# A minibinder against an Atribacteria Mur ligase C-terminal domain

The binder covered an edge strand of the target and the faces of two neighbouring helices, a surface that mixed aromatic, aliphatic and charged side chains. The target was a Mur ligase C-terminal domain-containing protein from an Atribacteria bacterium.

Target sequence: MWSEIYYYIDFAHNYHGLESILQNLRSFASHNIITVFGHGGEKYNKVRVTIGEVIGTYSDYVVITADNPKSEDPVEIAQEIERGVKKTGKDYIIITDRVKAIEHALEKAEEGDILLIAGKGPENEQIYHNRVIHHNDEEVVRNILTGR

Starting binder, 93 residues: SPPPSSYEAEVDVPFPVTLRAERDADGRLLINVRVEKDGEERILWFGEDSLPGARELVLLALGAIDPEAAQRVADALSEVASHDVGGVDVEDR

Folding the sequences together gives this model.
């Protein structure tokens, strides 16, 4: 049930921050950790494989999604992260629609699991090549959990 | 009209911490902990059945930063969880 899952929303978006929070969550976890994460476009893309390795190492399941792709193709960003996750052998899926990614993670989660939703924290927007849309991770989770 | 049930409180610690309680679609109490420190925001969200584990996670995550603040937040979680949220007044909008 939704009420028996820990939902952790965090602003961590580099491999140091992600590793730190995931290590803490892993030391607490008695069940699975599911991580929802996407990386921003127009950022230092050489680290995306390393980020993928970190989230794959410390998670039991990874949902790779979009953050602020800006001028970059969100699928290509996700595929760079995927290369890192693949090295760990962890199960994963790519869902670039961030709302649907969170919904999928919630459907996957079971009692006692931790759902980490990282990268955007308090941000209220997703920035694409040709548009800016409203998106806040906490609002998405709240709407799903409360039926709104 | 029936508003969503919610209760919000700030914790007396040296950085912004807000606790919020509201009901899910099944009427179960959900508790949200928002912590902002050093330019980073963290949100833990859990149901009332998971309160003991959530207290442990707060003590672990915040304890590395400020053990005294972590304890105050953990204690406040128990107080918010015992609040009669959705019973009446807080959710009338």
């Amino acid at each position: 049930m939704w009420s028996e899952i820990y939902y952790y929303i965090d602003f961590a978006h580099n491999y140091h921050g992600l590793e730190s929070i995931l290590q803490n969550l892993r030391s607490f976890a008695s069940h699975n950790i599911i991580t929802v994460f996407g990386h921003g476009g127009e950022k230092y893309n050489k680290v995306r494989v390393t980020i993928g390795e970190v989230i794959g190492t410390y998670s039991d399941y990874v949902v790779i999604t979009a953050d602020n792709p800006k001028s970059e193709d969100p699928v290509e960003i996700a595929q760079e992260i995927e290369r890192g996750v693949k090295k760990t052998g962890k199960d994963y899926i790519i869902i670039t629609d961030r709302v649907k990614a969170i919904e999928h993670a919630l459907e996957k989660a079971e009692e006692g699991d931790i759902l980490l939703i990282a990268g955007k924290g308090p941000e209220n927007e997703q920035i694409y090549h040709n548009r800016v849309i409203h998106h806040n991770d906490e609002e998405v989770v709240r709407n799903i959990l409360t039926g709104r | 009209s029936p508003p969503p049930s919610s209760y919000e409180a700030e914790v007396d610690v040296p950085f912004p911490v807000t606790l919020r309680a509201e009901r899910d679609a099944d009427g179960r109490l959900l508790i949200n902990v928002r912590v902002e420190k050093d330019g980073e925001e963290r949100i833990l969200w859990f149901g009332e059945d998971s309160l003991p584990g959530a207290r442990e996670l707060v003590l672990l995550a915040l304890g590395a930063i400020d053990p005294e603040a972590a304890q105050r937040v953990a204690d406040a979680l128990s107080e918010v969880a015992s609040h009669d949220v959705g019973g009446v007044d807080v959710e009338d909008r």

The target's strand ran from Y6 to D10, with one helix presenting N24 to F28 and the other E138 to T146. All swaps were made in the binder, and each mutant was compared with the parent sequence, meaning the best design up to that point. Every structure and outcome here was computed from a predicted interface, and none was measured.

## 1. D26Q+E41D+L44S+L57V

This mutant was less likely to bind, by the model. In the parent sequence, E41 made a backbone hydrogen bond with target F11, L44 rested on target Y6, and L57 lay against target Y8, L25 and F28. D26 had no lasting contact. Shrinking both leucines may have removed useful hydrophobic surface, but the mutant could not be placed reliably and no single swap could be blamed.

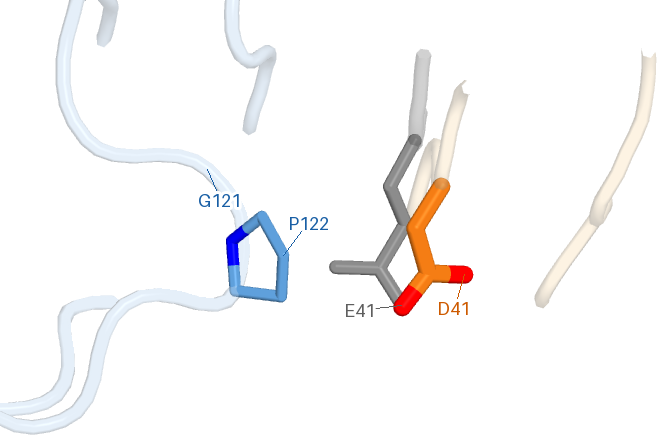
E41D beside target G121 and P122, with the old side chain gray, the new one orange and the target's residues blue. Here and below, any dashes link polar atoms that lie close in one sampled model; only those that persist from model to model count as bonds in the text.

## 2. D24E+R34E

The model rated this pair less likely to bind and found no dependable position for it. Binder D24 had only grazed target L145 and T146, whereas R34 had formed a salt bridge with target E138. Reversing that charge would put two acids together, making R34E the more plausible cause.

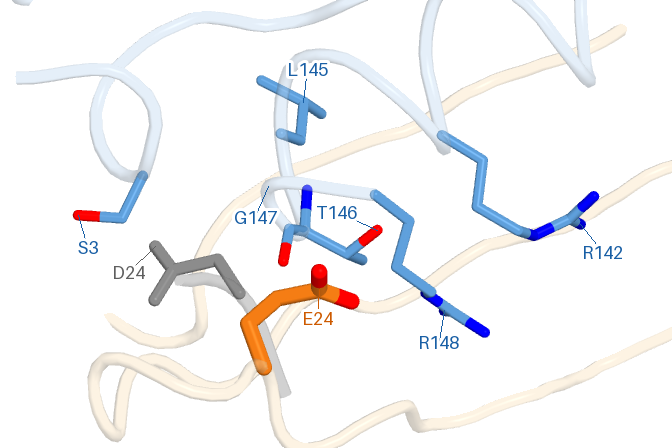
D24E overlaid on the parent's pose, near target R142, L145, T146 and R148.

## 3. G47S

G47S lowered the predicted likelihood of binding and left the binder's placement uncertain. The glycine, in the binder's fourth strand, had only brushed target S3. So faint a contact did not explain the result.

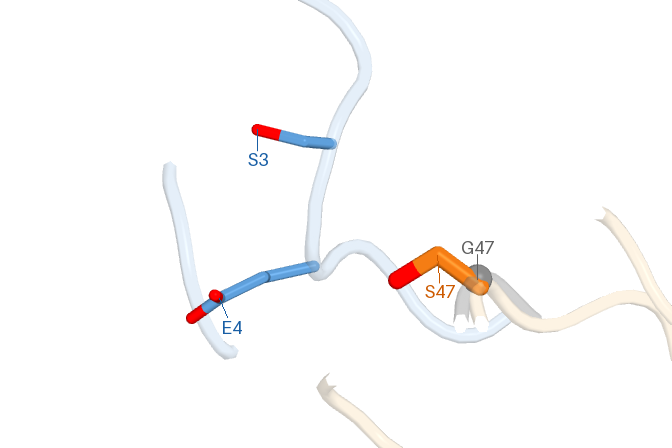
G47S with target S3 and E4.

## 4. F46W

With F46W, binding became less likely in the model. Binder F46, also in the fourth strand, had leaned on target Y6. Tryptophan kept an aromatic face, but its larger ring system may have fitted poorly there. The prediction was too uncertain to show its contacts.

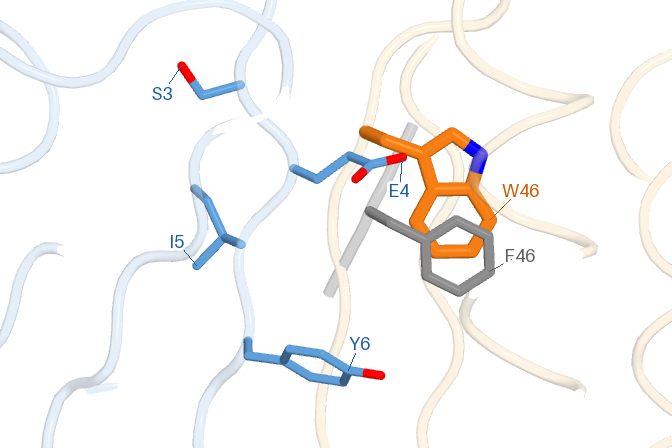
F46W with target S3, E4, I5 and Y6.

## 5. E41T+W45D

The two swaps together were predicted less likely to bind, and no trustworthy complex emerged. Binder E41 had met target F11 and P122. W45 had hydrogen-bonded to the backbone of target Y7 while covering Y7, E138, V141 and R142. A short, charged aspartate would leave much of that patch bare and sit close to the acidic E138.

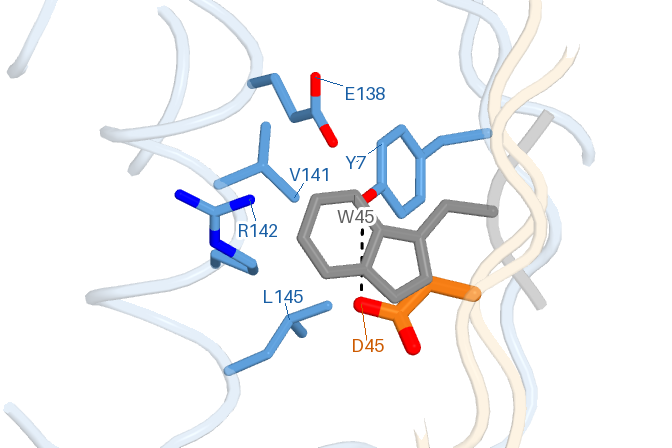
W45D among target Y7, E138, V141, R142 and L145.

## 6. D24E+F46Y

By the model, this mutant was less likely to bind. It lengthened binder D24, at the rim near target L145 and T146, and added a hydroxyl to the ring that had touched target Y6. Both changes were chemically modest, and without a reliable structure their effects could not be separated.

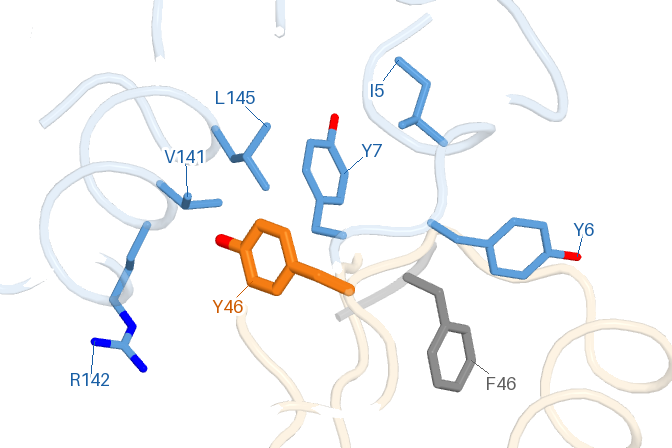
F46Y overlaid on the parent's pose, with target I5, Y6 and Y7 among the residues drawn.

## 7. E41T

On its own, E41T made binding more likely by the model, and the mutant became the parent sequence. Threonine kept the glutamate's contact with target P122 but lost its backbone hydrogen bond to target F11. Elsewhere, binder R34 no longer sat close to the like charge of target R142. Relief of that repulsion may have helped, as may threonine's branched shape, which suits a strand. The result also pointed to W45D as the harmful swap in mutant 5.

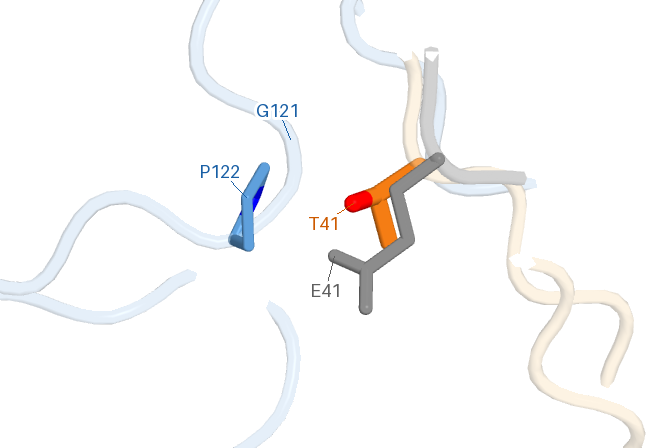
E41T beside target G121 and P122.

## 8. F46M

Methionine at binder position 46 reduced the modelled chance of binding. It still touched target Y6, so the contacts alone did not account for the drop. Taken with F46W, this suggested that the size and flat shape of phenylalanine mattered more than hydrophobicity alone.

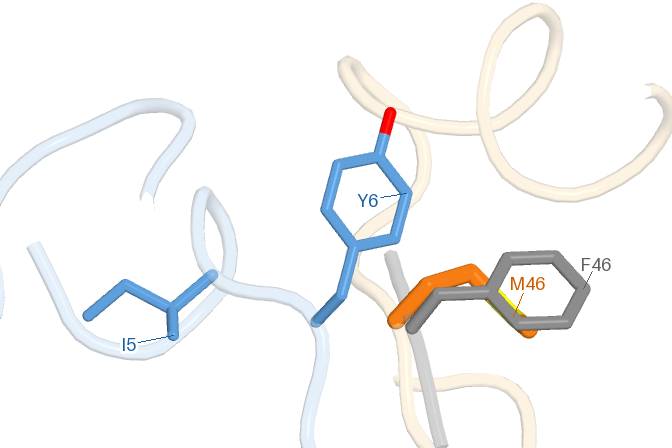
F46M next to target I5 and Y6.

## 9. R20Q+F46Y+E48A+L60E

This combination was far less likely to bind, by the model, which could not settle on a position for it. Binder R20 had been near the like-charged target R142, F46 had rested on target Y6, and E48 had no regular partner. L60 had lightly touched target N24, S27 and F28. Any benefit from neutralizing R20 may have been outweighed by altering F46 or by putting an acid on the binder's helix near target F28.

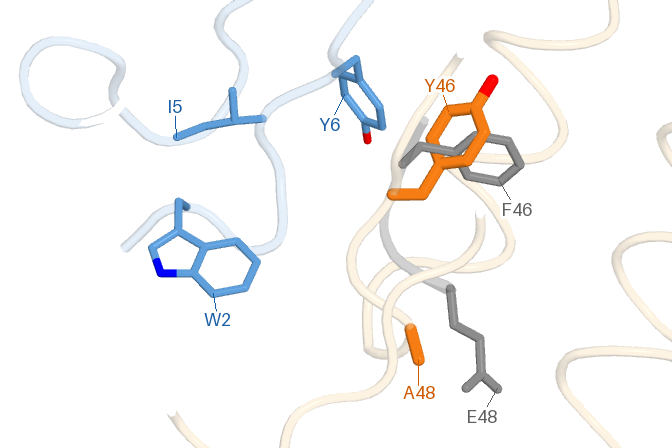
F46Y and E48A with target W2, I5 and Y6.

## 10. L30W+L44R

The predicted likelihood of binding fell sharply with L30W+L44R. Binder L30 had lain against target L145, and L44 against target Y6 and Y8. Tryptophan may have crowded the first site, while arginine brought a charge to the aromatic face of the second. The mutant's placement was too doubtful to check either idea.

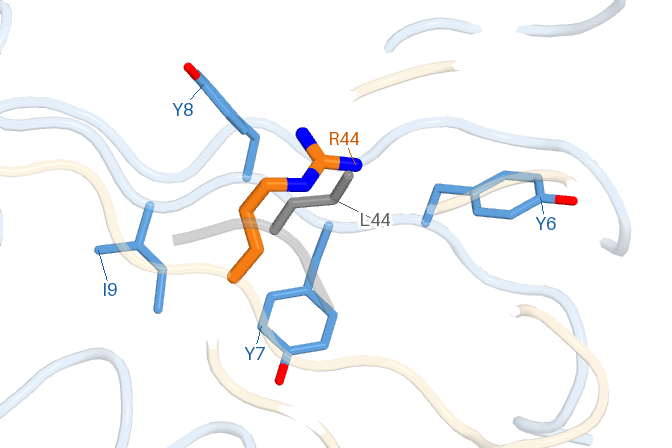
L44R along target Y6, Y7, Y8 and I9.

## 11. E40N+R42E+E48K+D49V

These swaps left the design much less likely to bind in the model, with no reliable complex. Binder R42 had lain across target Y8 and formed a salt bridge with target D10, so glutamate would turn an attraction into a repulsion. That was the likeliest cause, though it was not tested alone. Binder E40 and E48 had no consistent contacts, and D49 had sat near the like charge of target E4.

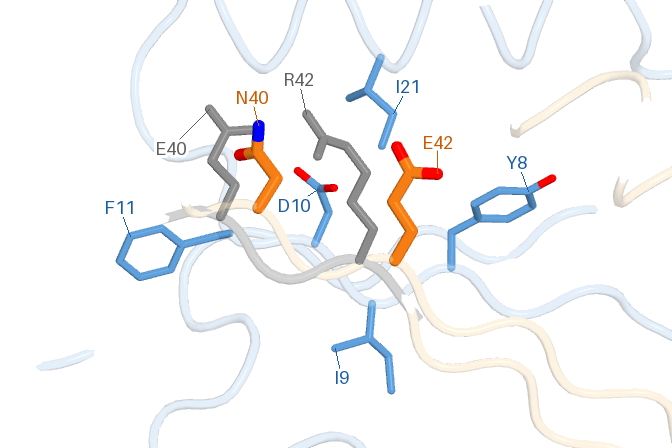
R42E and E40N near target Y8, I9, D10 and F11.

## 12. R34E

R34E alone made predicted binding far less likely, and the model could no longer place the binder with confidence. The arginine, on the binder's third strand, had paired with target E138. This isolated the charge reversal from mutant 2 and supported the inference that an acid was poorly tolerated opposite E138.

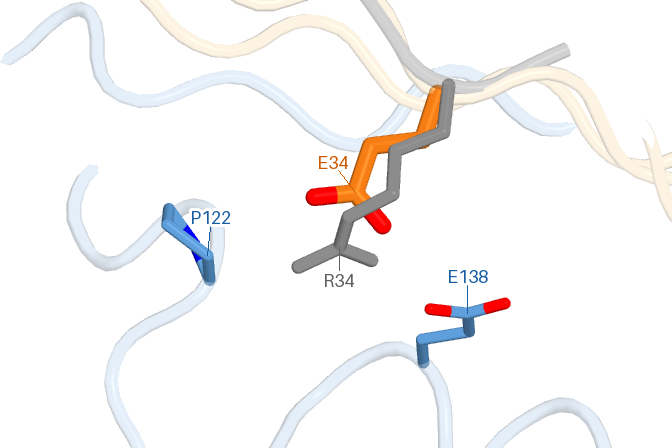
R34E with target P122 and E138.

## 13. A25K+S50L

The model found this pair more likely to bind, and it was carried forward as the parent sequence. Binder K25 kept the alanine's backbone hydrogen bond to target L145 and also reached target W2 and T146. In another binder loop, S50 had touched only target Y6, whereas L50 spread across E4, I5 and Y6. Both longer side chains probably buried more surface at the edges of the site, and either could have supplied the gain.

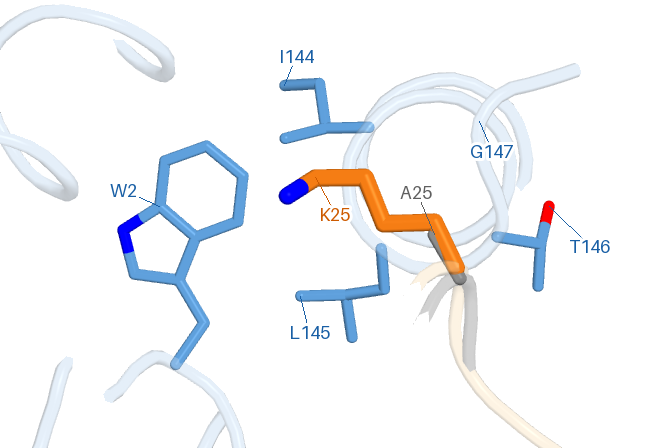
A25K among target W2, I144, L145, T146 and G147.

## 14. R34K+E36T+W45F+G47S

Together these swaps raised the predicted likelihood of binding, and all entered the parent sequence. Binder K34 preserved the salt bridge with target E138, and position 36 stayed clear of the target. F45 retained the tryptophan's backbone bond and side-chain contacts and added target I9 and L145, suggesting that the smaller ring settled more fully between the target's strand and helix.

Binder R42 also packed against target D10. On the other side of the balance, S47 lost the backbone bond that glycine had by then formed with target S3, binder L30 lost touch with S3, and binder N32 lost its hydrogen bond to target E138. No swap could be credited individually, and G47S, unfavorable alone in mutant 3, may simply have been carried along.

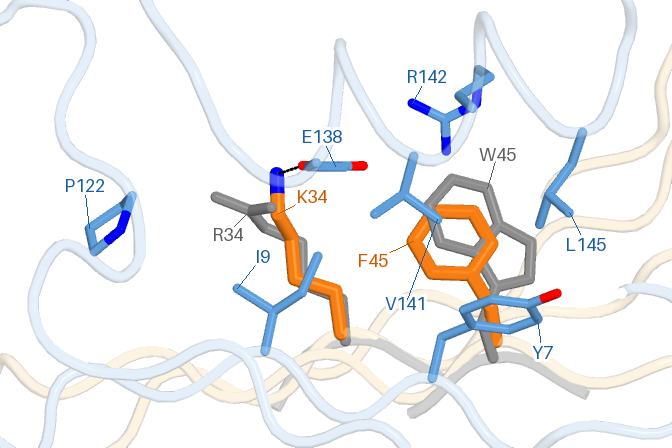
W45F and R34K with target Y7, I9, E138, V141, R142 and L145.

## 15. D24S+K25A+I43K+L44E

Binding was far less likely for this mutant, by the model, and its position was unresolved. Binder I43 had packed against target I9 and E138, with a backbone bond to I9, and L44 had rested on target Y6. Charging both probably disrupted the hydrophobic contacts along the paired strands. K25A also shortened a side chain that had reached target T146 and G147, while D24 had been peripheral.

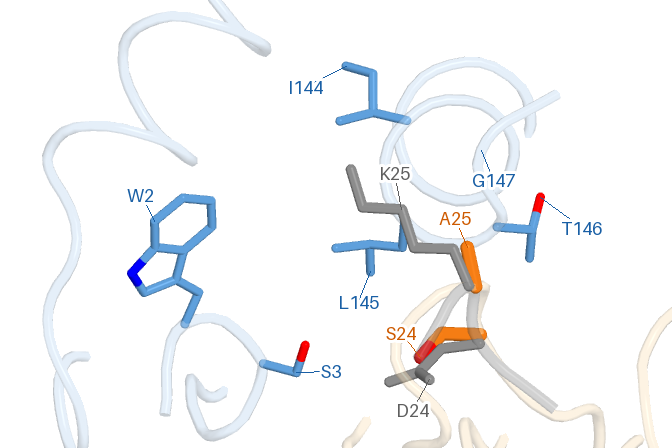
K25A and D24S near target W2, L145, T146 and G147.

## 16. K25V

K25V was about as likely to bind as the parent sequence, by the model, and was not adopted. Valine kept the backbone bond to target L145 and the contact with T146, and touched target W2 in place of G147. Lysine's positive charge therefore seemed unnecessary at this loop position.

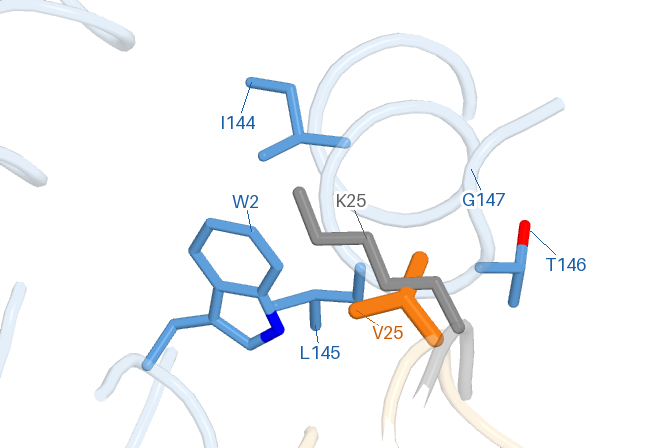
K25V among target W2, I144, L145, T146 and G147.

## 17. R28K+L30R+I43L+L44F

The modelled chance of binding dropped steeply with this set, and the parent sequence was kept. Binder K28 retained the salt bridge to target E4, and L43 kept the isoleucine's contacts with target I9 and E138. F44 shifted from target Y6 to Y8, while R30 gave up the leucine's contact with target L145 to pair with E4.

Binder S47 gained a hydrogen bond to target E4, and L57 reached target Y6. However, binder E22 no longer packed on target R142, and K25 lost both its backbone bond to target L145 and its contact with T146. The new contacts apparently could not make up for a looser hold on that helix, though no swap was isolated.

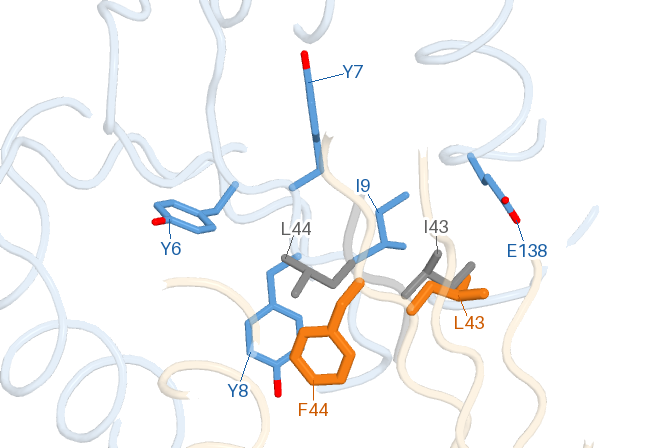
I43L and L44F with target Y6, Y7, Y8, I9 and E138.

## The resulting design

The best design was mutant 14, which differed from the start by A25K+R34K+E36T+E41T+W45F+G47S+S50L. By the model, it was far more likely to bind than the starting binder, and its interface was predicted with confidence.

Final sequence: SPPPSSYEAEVDVPFPVTLRAERDKDGRLLINVKVTKDGETRILFFSEDLLPGARELVLLALGAIDPEAAQRVADALSEVASHDVGGVDVEDR

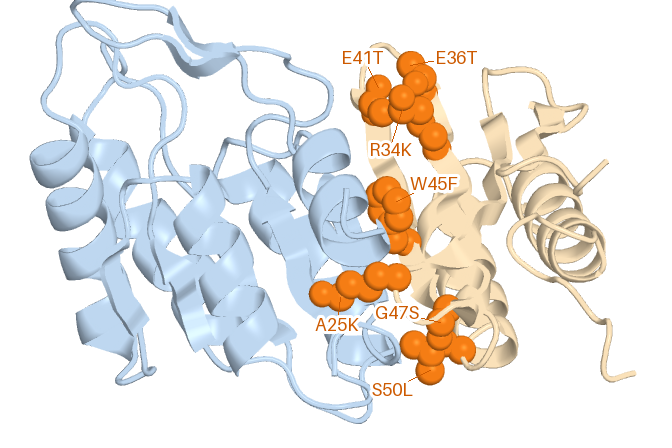
The whole final complex, with the target pale blue, the binder pale orange and side chains that differ from the start as orange spheres.

## What the predictions favored

The predictions favored a binder strand paired with the target's edge strand, through backbone bonds from binder I43 to target I9 and from binder F45 to target Y7. Position 45 suited an aromatic ring that filled the patch formed by target Y7, I9, V141 and L145. Aliphatic side chains served at binder positions 43, 44 and 50 along the target's strand, at 30 against target L145, and at 57 against target Y8, L25 and F28. Threonine was preferred to glutamate at binder position 41, beside target P122.

Complementary charges surrounded this core. Binder K34 faced target E138, R42 faced target D10, R28 faced target E4, and E22 faced target R142 and R148. Binder position 25 bonded to the backbone of target L145 and accepted either lysine or valine.

The clearest things to avoid were an acid at binder position 34 or 45 and replacement of F46, although F46 was not among the final model's steady contacts. Mutants that reversed the charge of binder R42, or put charges at binder positions 30, 43, 44 or 60, were also much less likely to bind by the model, but those swaps were only tested in combination.